# Changing a minibinder against a RusA family nuclease

The target is a RusA family crossover junction endodeoxyribonuclease from Actinomycetes.

Target sequence: MTTFHVPGVPAPQGSKNAYRRGNKVVLVESSKKVKPWRAAVAQAATIAYLRTEPIDGPVAVEIDFHLPRPKSLPKRVKHMVKRPDIDKLLRSTNDALTGIAYADDSRIVSIAATKRYALPGEETGATITVEEMPDDLL

Starting binder sequence: MERYVAVVLTDDGEPLSLVLLFSEERARALVERLFPGDRSAVAPADGAVIELGDYRFRFDPETGRVVVEPL

In silico complex, binder last:
Amino acid sequence: MTTFHVPGVPAPQGSKNAYRRGNKVVLVESSKKVKPWRAAVAQAATIAYLRTEPIDGPVAVEIDFHLPRPKSLPKRVKHMVKRPDIDKLLRSTNDALTGIAYADDSRIVSIAATKRYALPGEETGATITVEEMPDDLL
Amino acid sequence: MERYVAVVLTDDGEPLSLVLLFSEERARALVERLFPGDRSAVAPADGAVIELGDYRFRFDPETGRVVVEPL
Repeated sequence: MTTFHVPGVPAPQGSKNAYRRGNKVVLVESSKKVKPWRAAVAQAATIAYLRTEPIDGPVAVEIDFHLPRPKSLPKRVKHMVKRPDIDKLLRSTNDALTGIAYADDSRIVSIAATKRYALPGEETGATITVEEMPDDLL
Repeated sequence: MERYVAVVLTDDGEPLSLVLLFSEERARALVERLFPGDRSAVAPADGAVIELGDYRFRFDPETGRVVVEPL
């Protein structure tokens, strides 16, 4: 079980647009903020998995996203019910973990995520936990 | 353990860099997967100076980080 923090502003996997490039179709990312986030995740995962091969067995993944809280937001508001969508944050983050923490996204057999505002004094980013699961458990 | 600098110039002109702690082959594969279609380069970190677009990427062994400088 490995737990590590990724600093930065979590950014969603956006829609991809298809373009013709010669005689091939290429999918191009439509979100400008996702590339810095992918780099931040990959950098943190590289450090966390120092001297470790990517897990090739089943894994459970847990991610706590903490995003910037607007100053104008009333203190009584606790839940982040605004974009980005949590599933799109998972997609961008899991892409950057692939080949570092685990061999392929198909290895993920359990996933849990929380999306919240960062606490006062807390650095924005994500806390990621990856755990290799016992193979034959049902 | 060899360190590799990976540098990327995104399609909107943003310079990105990584310091990777695995083989050159894995580093190149990672960059191509995460930044498809973006200009990129991978090199051993020791003494690395990479020019890409309007930027110079230089590995600073004192900090262990990549310094990005305009050309």

All structures and binding outcomes here are computed predictions, not measurements.

## Trial 1: L16M, V19I and R33H

In the starting binder, our first reference, L16 rests on target K35 and P36, V19 makes a backbone hydrogen bond with target Q43, and R33 bonds to the backbone of target T98. Changing all three is likely a setback.

M16 and I19 keep the old contacts, while H33 bonds to the backbone of target R38 and D95 instead. Binder R26 loses its salt bridge to target E53, and binder L20 and L34 lose some packing, which may explain the decline. The reference stays.

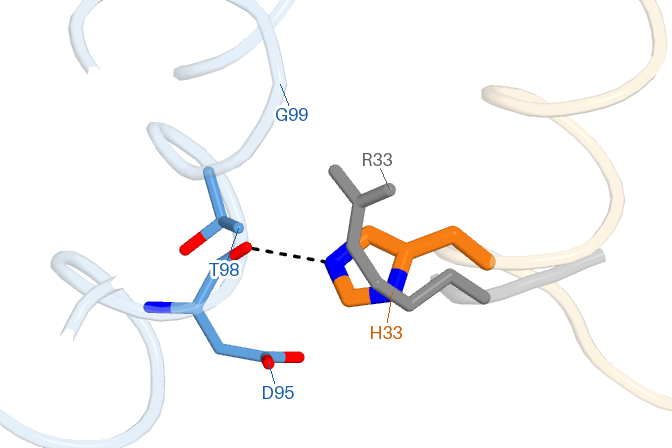
R33H near target D95, T98 and G99, with the old side chain gray, the new one orange and target residues blue. Each close-up shows one of several predicted models, with close polar atoms joined by dashes; the text goes by what most predictions agree on, which may be fewer bonds.

## Trial 2: L18P, L21A and L30T

Loop residue L18 lies against target A39 and Q43, strand residue L21 against target T46 and L50, and helix residue L30 against target I100. If these changes are made, the binder is predicted to bind far better.

P18 keeps the A39 contact and forms a backbone-to-backbone hydrogen bond with Q43. A21 only grazes L50, and T30 still meets I100. Binder S17 replaces V19 in bonding to Q43, while binder E14 and L16 gain packing on target P36 and A39, respectively. Proline may stiffen the loop in a shape that fits the target helix, though no change is tested alone. This design becomes the reference.

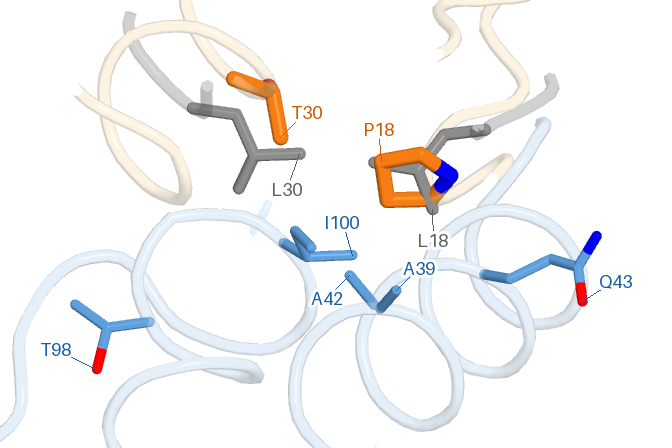
L18P and L30T with target A39, A42, Q43, T98 and I100.

## Trial 3: S17V and L71A

S17 makes a backbone hydrogen bond with target Q43, while terminal L71 has no lasting target contact. Judged against the reference, this variant's predicted hold is looser.

V17 keeps the bond and A71 stays off the target, so the contacts do not explain the loss. Neither change is kept.

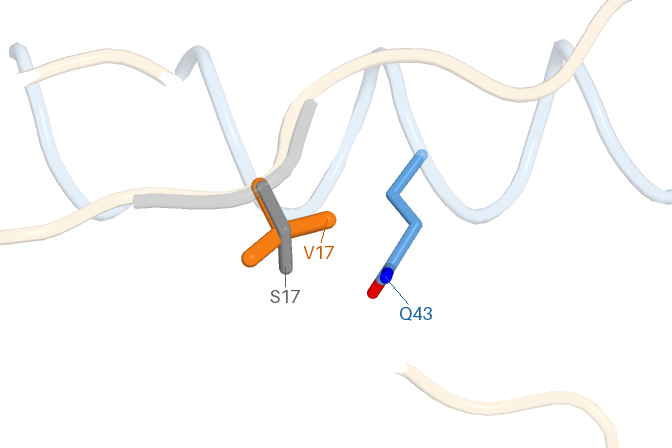
S17V beside target Q43.

## Trial 4: D11Y and P18T

Loop residue D11 forms a salt bridge with target K35, and P18 meets target A39 and Q43. Introduce D11Y and P18T, and what you get is a steep decline in predicted binding.

No reliable binding pose emerges. Tyrosine removes a complementary charge and threonine frees the loop backbone, so either could be responsible. The reference stands.

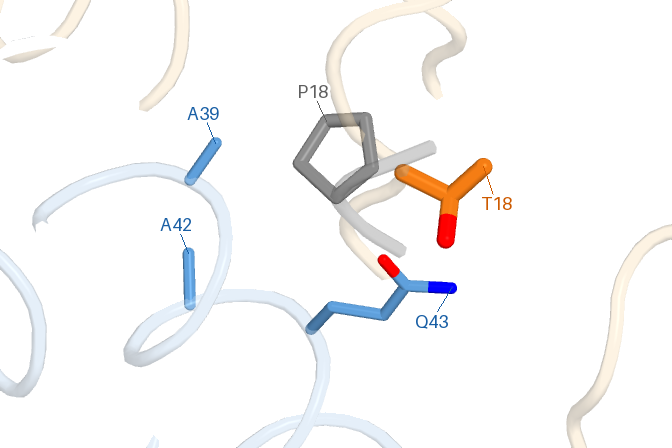
P18T beside target A39, A42 and Q43.

## Trial 5: F22L and F35Y

Both phenylalanines sit in loops, F22 against target L50 and R51, and F35 against target K35, R38 and A39. With the reference as the baseline, the pair sharply lowers predicted affinity.

The binder's placement becomes uncertain. Leucine lacks the flat ring, and tyrosine adds a hydroxyl that may be awkward to bury. Both changes are dropped.

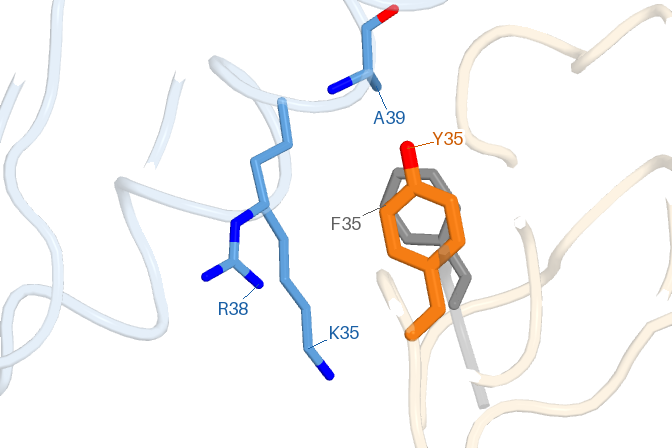
F35Y with target K35, R38 and A39.

## Trial 6: R26V and R65K

Helix residue R26 pairs with target E53, while strand residue R65 just brushes target Q43. Against the target, this form is predicted to perform far worse than the reference.

V26 makes no stable contact. K65 now touches target I47, which binder L20 leaves, and binder L34 gains target A96. The lost salt bridge is a plausible cause, since valine has neither arginine's reach nor its charge. The reference is unchanged.

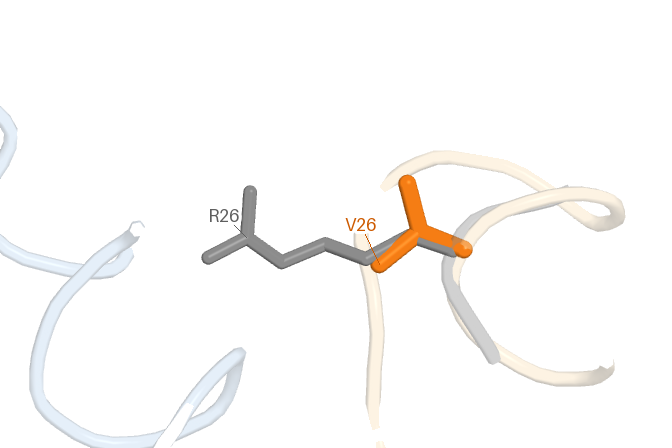
R26V, with the old binder laid onto the new pose and no target residue close enough to draw.

## Trial 7: M1W, F22L and L34Y

M1 has no consistent target contact, F22 lies on target L50 and R51, and helix residue L34 makes a backbone hydrogen bond with target R38. Together, the changes are likely a major setback.

The complex has no dependable pose. Tyrosine may crowd the space near R38, but F22L also features in the loss in trial 5. None is retained.

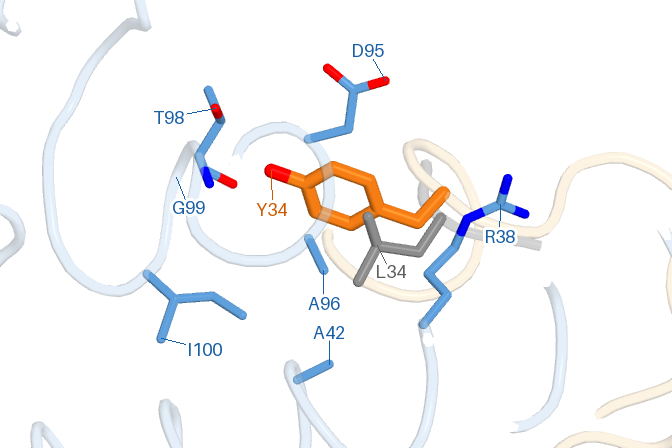
L34Y laid onto the earlier design's pose, near target R38, D95, A96 and I100.

## Trial 8: D12Y and D46E

Of these loop aspartates, D12 grazes target K32 and D46 makes no steady contact. If both are changed, the binder is expected to bind better.

Y12 packs against K32, while E46 remains off the target. An aromatic ring can lie along lysine's hydrocarbon stem, making Y12 the likelier contributor, although this trial cannot separate the two. Both enter the new reference.

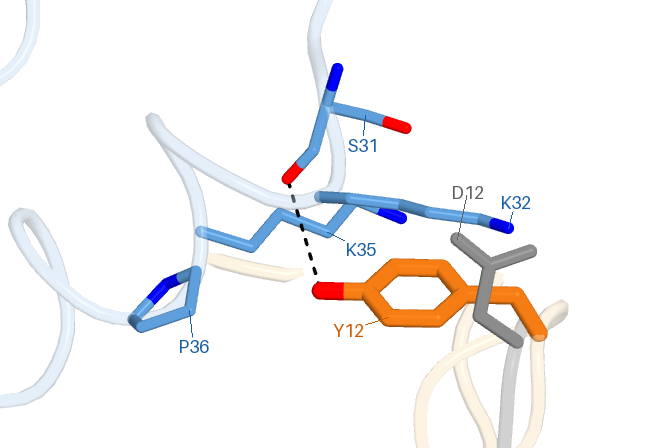
D12Y with target S31, K32, K35 and P36.

## Trial 9: Y12D, P18M and F22L

Y12 rests on target K32, P18 meets target A39 and Q43, and F22 covers target L50 and R51. Compared with the reference, this variant's modelled grip is much looser.

The binder shifts. D12 forms a salt bridge with K32, M18 keeps only A39, and L22 moves to target T46. Backbone hydrogen bonds from binder S17 to Q43 and binder L20 to T46 disappear, while binder V19 bonds to Q43. The new contacts apparently cannot make up for the altered fit, and the reference stays.

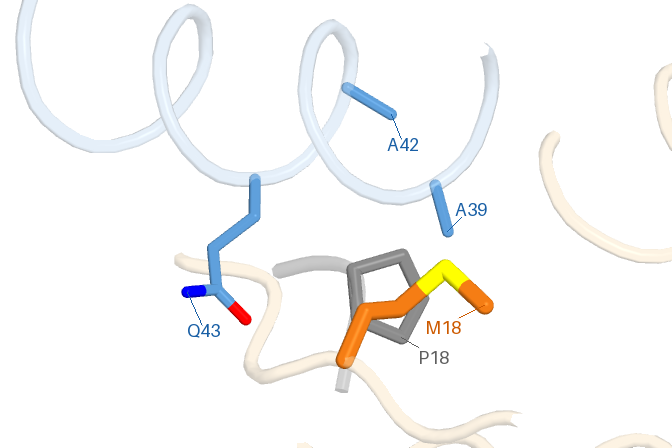
P18M beside target A39, A42 and Q43.

## Trial 10: R3D and D38I

Strand residue R3 lightly touches target L50, and loop residue D38 forms a salt bridge with target K35. Introduce these changes, and predicted binding falls steeply.

No convincing pose remains. Isoleucine cannot pair with lysine's charge, though the charge reversal at binder position 3 may also matter. Both are discarded.

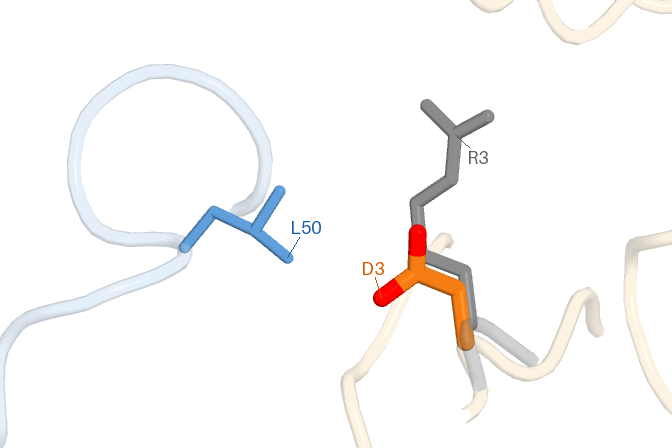
R3D laid onto the earlier design's pose, beside target L50.

## Trial 11: Y12D, S17V and P18F

Y12 lies along target K32, S17 and P18 both bond to target Q43, and P18 also touches target A39. Relative to the reference, these changes greatly lower computed affinity.

D12 pairs with K32 and F18 packs on A39 and Q43, but positions 17 and 18 lose their hydrogen bonds. Binder L20 loses target T46, I47 and L50, despite new contacts for binder V19, F22 and R26. Since V17 keeps its bond in trial 3, replacing proline may be what unsettles this stretch. The reference stands.

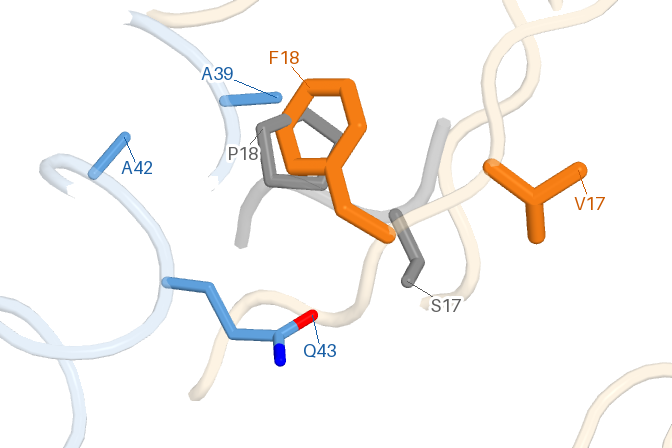
P18F and S17V with target A39, A42 and Q43.

## Trial 12: V19T, R26L and R33L

V19 skims target T46, R26 pairs with target E53, and R33 bonds to the backbone of target T98. This form is predicted to perform far worse than the reference.

Its position on the target is unresolved. Leucine side chains can make neither of the arginines' polar interactions, a plausible reason for the loss. Nothing is carried forward.

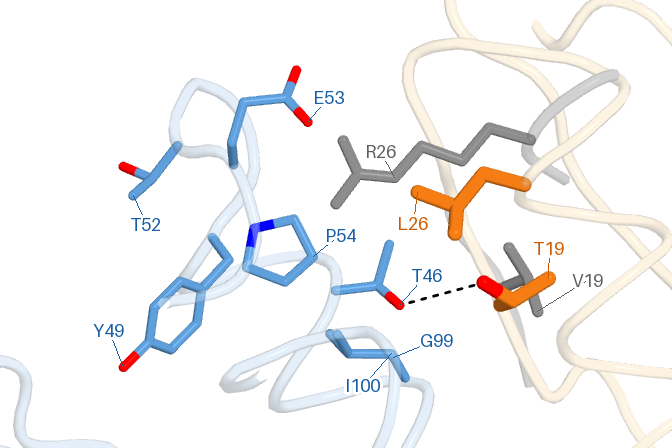
R26L and V19T near target T46, Y49, E53, P54 and I100.

## Trial 13: L16M and R26E

L16 covers target K35, P36 and A39, and R26 bridges to target E53. The double change is likely a severe setback.

No trustworthy pose is found. Methionine preserves this position's contacts in trial 1, so suspicion falls on E26, whose negative charge would face E53. The reference is retained.

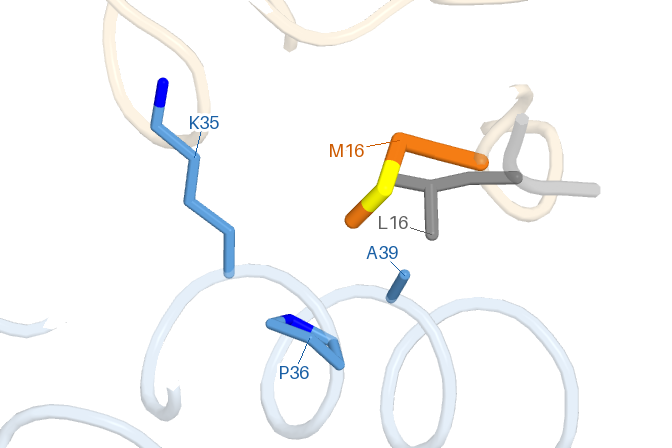
L16M with target K35, P36 and A39.

## Trial 14: Y12D, A21N and L52A

Y12 rests on target K32, A21 grazes target L50, and strand residue L52 has no regular target contact. If all three are changed, the binder is predicted to bind much worse.

The pose becomes unreliable. Beyond removing the tyrosine ring, the changes may destabilize the binder's own strands, which interface contacts would not reveal. All are dropped.

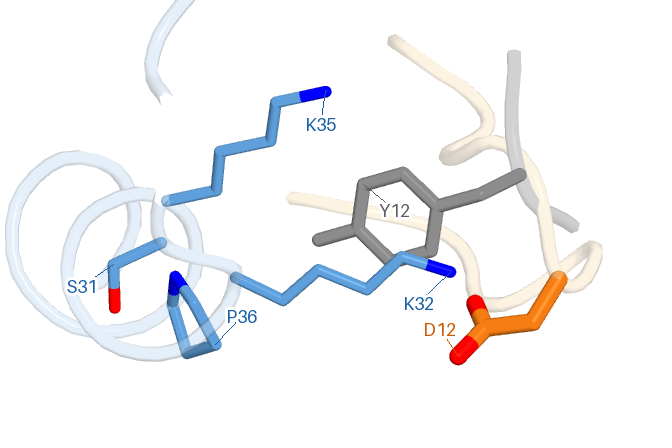
Y12D with target S31, K32, K35 and P36.

## Trial 15: R26N, L34R and D38A

Binder R26 and D38 form salt bridges with target E53 and K35, respectively, and L34 packs against and bonds to target R38. Judged against the reference, the variant's predicted hold is far looser.

There is no well-defined pose. Two charge pairs are removed and a positive charge is placed near R38, any of which could hurt. The reference stays.

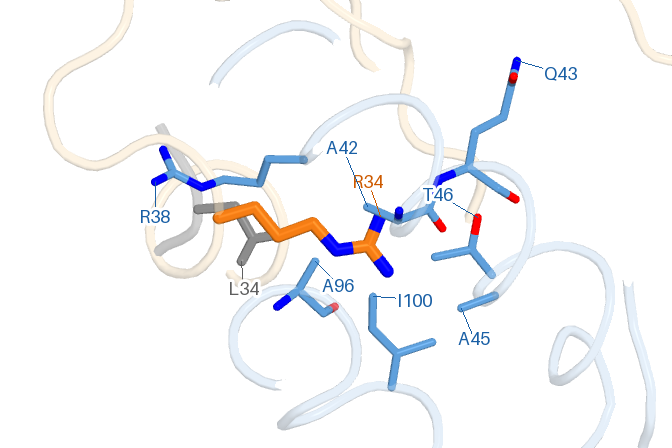
L34R laid onto the earlier design's pose, near target R38, A42, A96 and I100.

## Trial 16: R26E and F35L

R26 pairs with target E53, and F35 nestles against target K35, R38 and A39. Introduce both changes, and the result is a large decline in expected binding.

The binder cannot be placed with confidence. E26 may repel E53, and leucine may fill the ring's site poorly. Neither is kept.

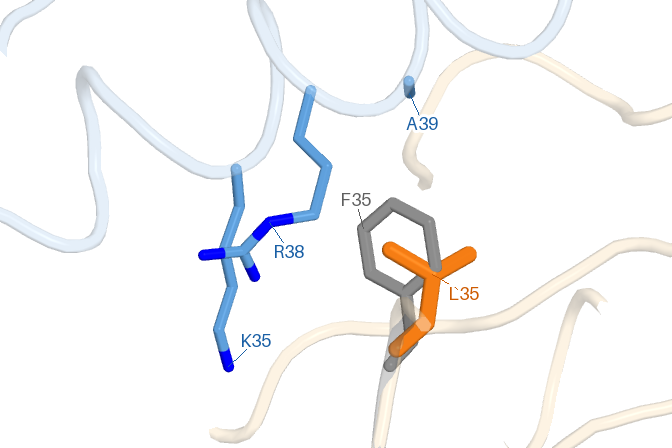
F35L laid onto the earlier design's pose, with target K35, R38 and A39.

## What this target wants from a binder

The best design comes from trial 8 and carries D12Y, L18P, L21A, L30T and D46E. It has a confidently modelled interface and is predicted to bind far better than the start.

Final binder sequence: MERYVAVVLTDYGEPLSPVLAFSEERARATVERLFPGDRSAVAPAEGAVIELGDYRFRFDPETGRVVVEPL

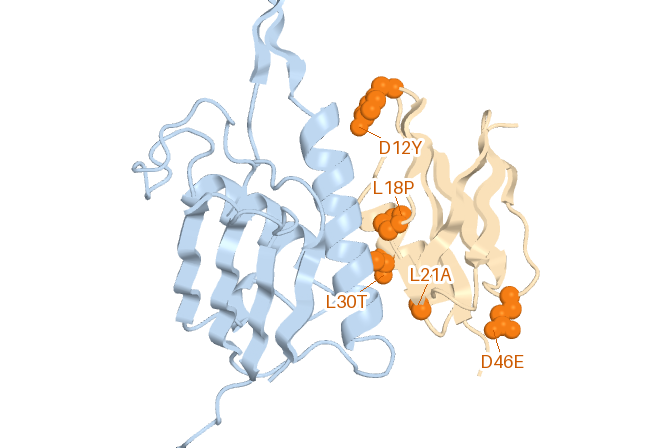
The final complex, with the target pale blue, the binder pale orange and side chains that differ from the start as orange spheres.

The predictions favor complementary charges: binder D11 and D38 around target K35, and binder R26 opposite target E53. Every variant replacing R26 fares far worse, although each carries other changes too.

They also favor nonpolar or aromatic packing along the target's helical surface, with binder Y12 on K32, L16 on K35, P36 and A39, F35 on K35, R38 and A39, and L34 on R38. Further along, binder L20 covers target I47 and L50, and F22 covers L50 and R51. Binder T30 meets target I100, and R33 supplies a hydrogen bond to target T98.

In the middle, the preferred designs have proline at binder position 18 and a small alanine at 21, with backbone hydrogen bonds from S17 and P18 to target Q43 and from L20 to target T46. The predictions argue against replacing that proline, removing or reversing the paired charges, trading the phenylalanines for leucine, or putting a bulky or positive side chain at binder position 34. Because the changes come in groups, each single-position preference remains an inference.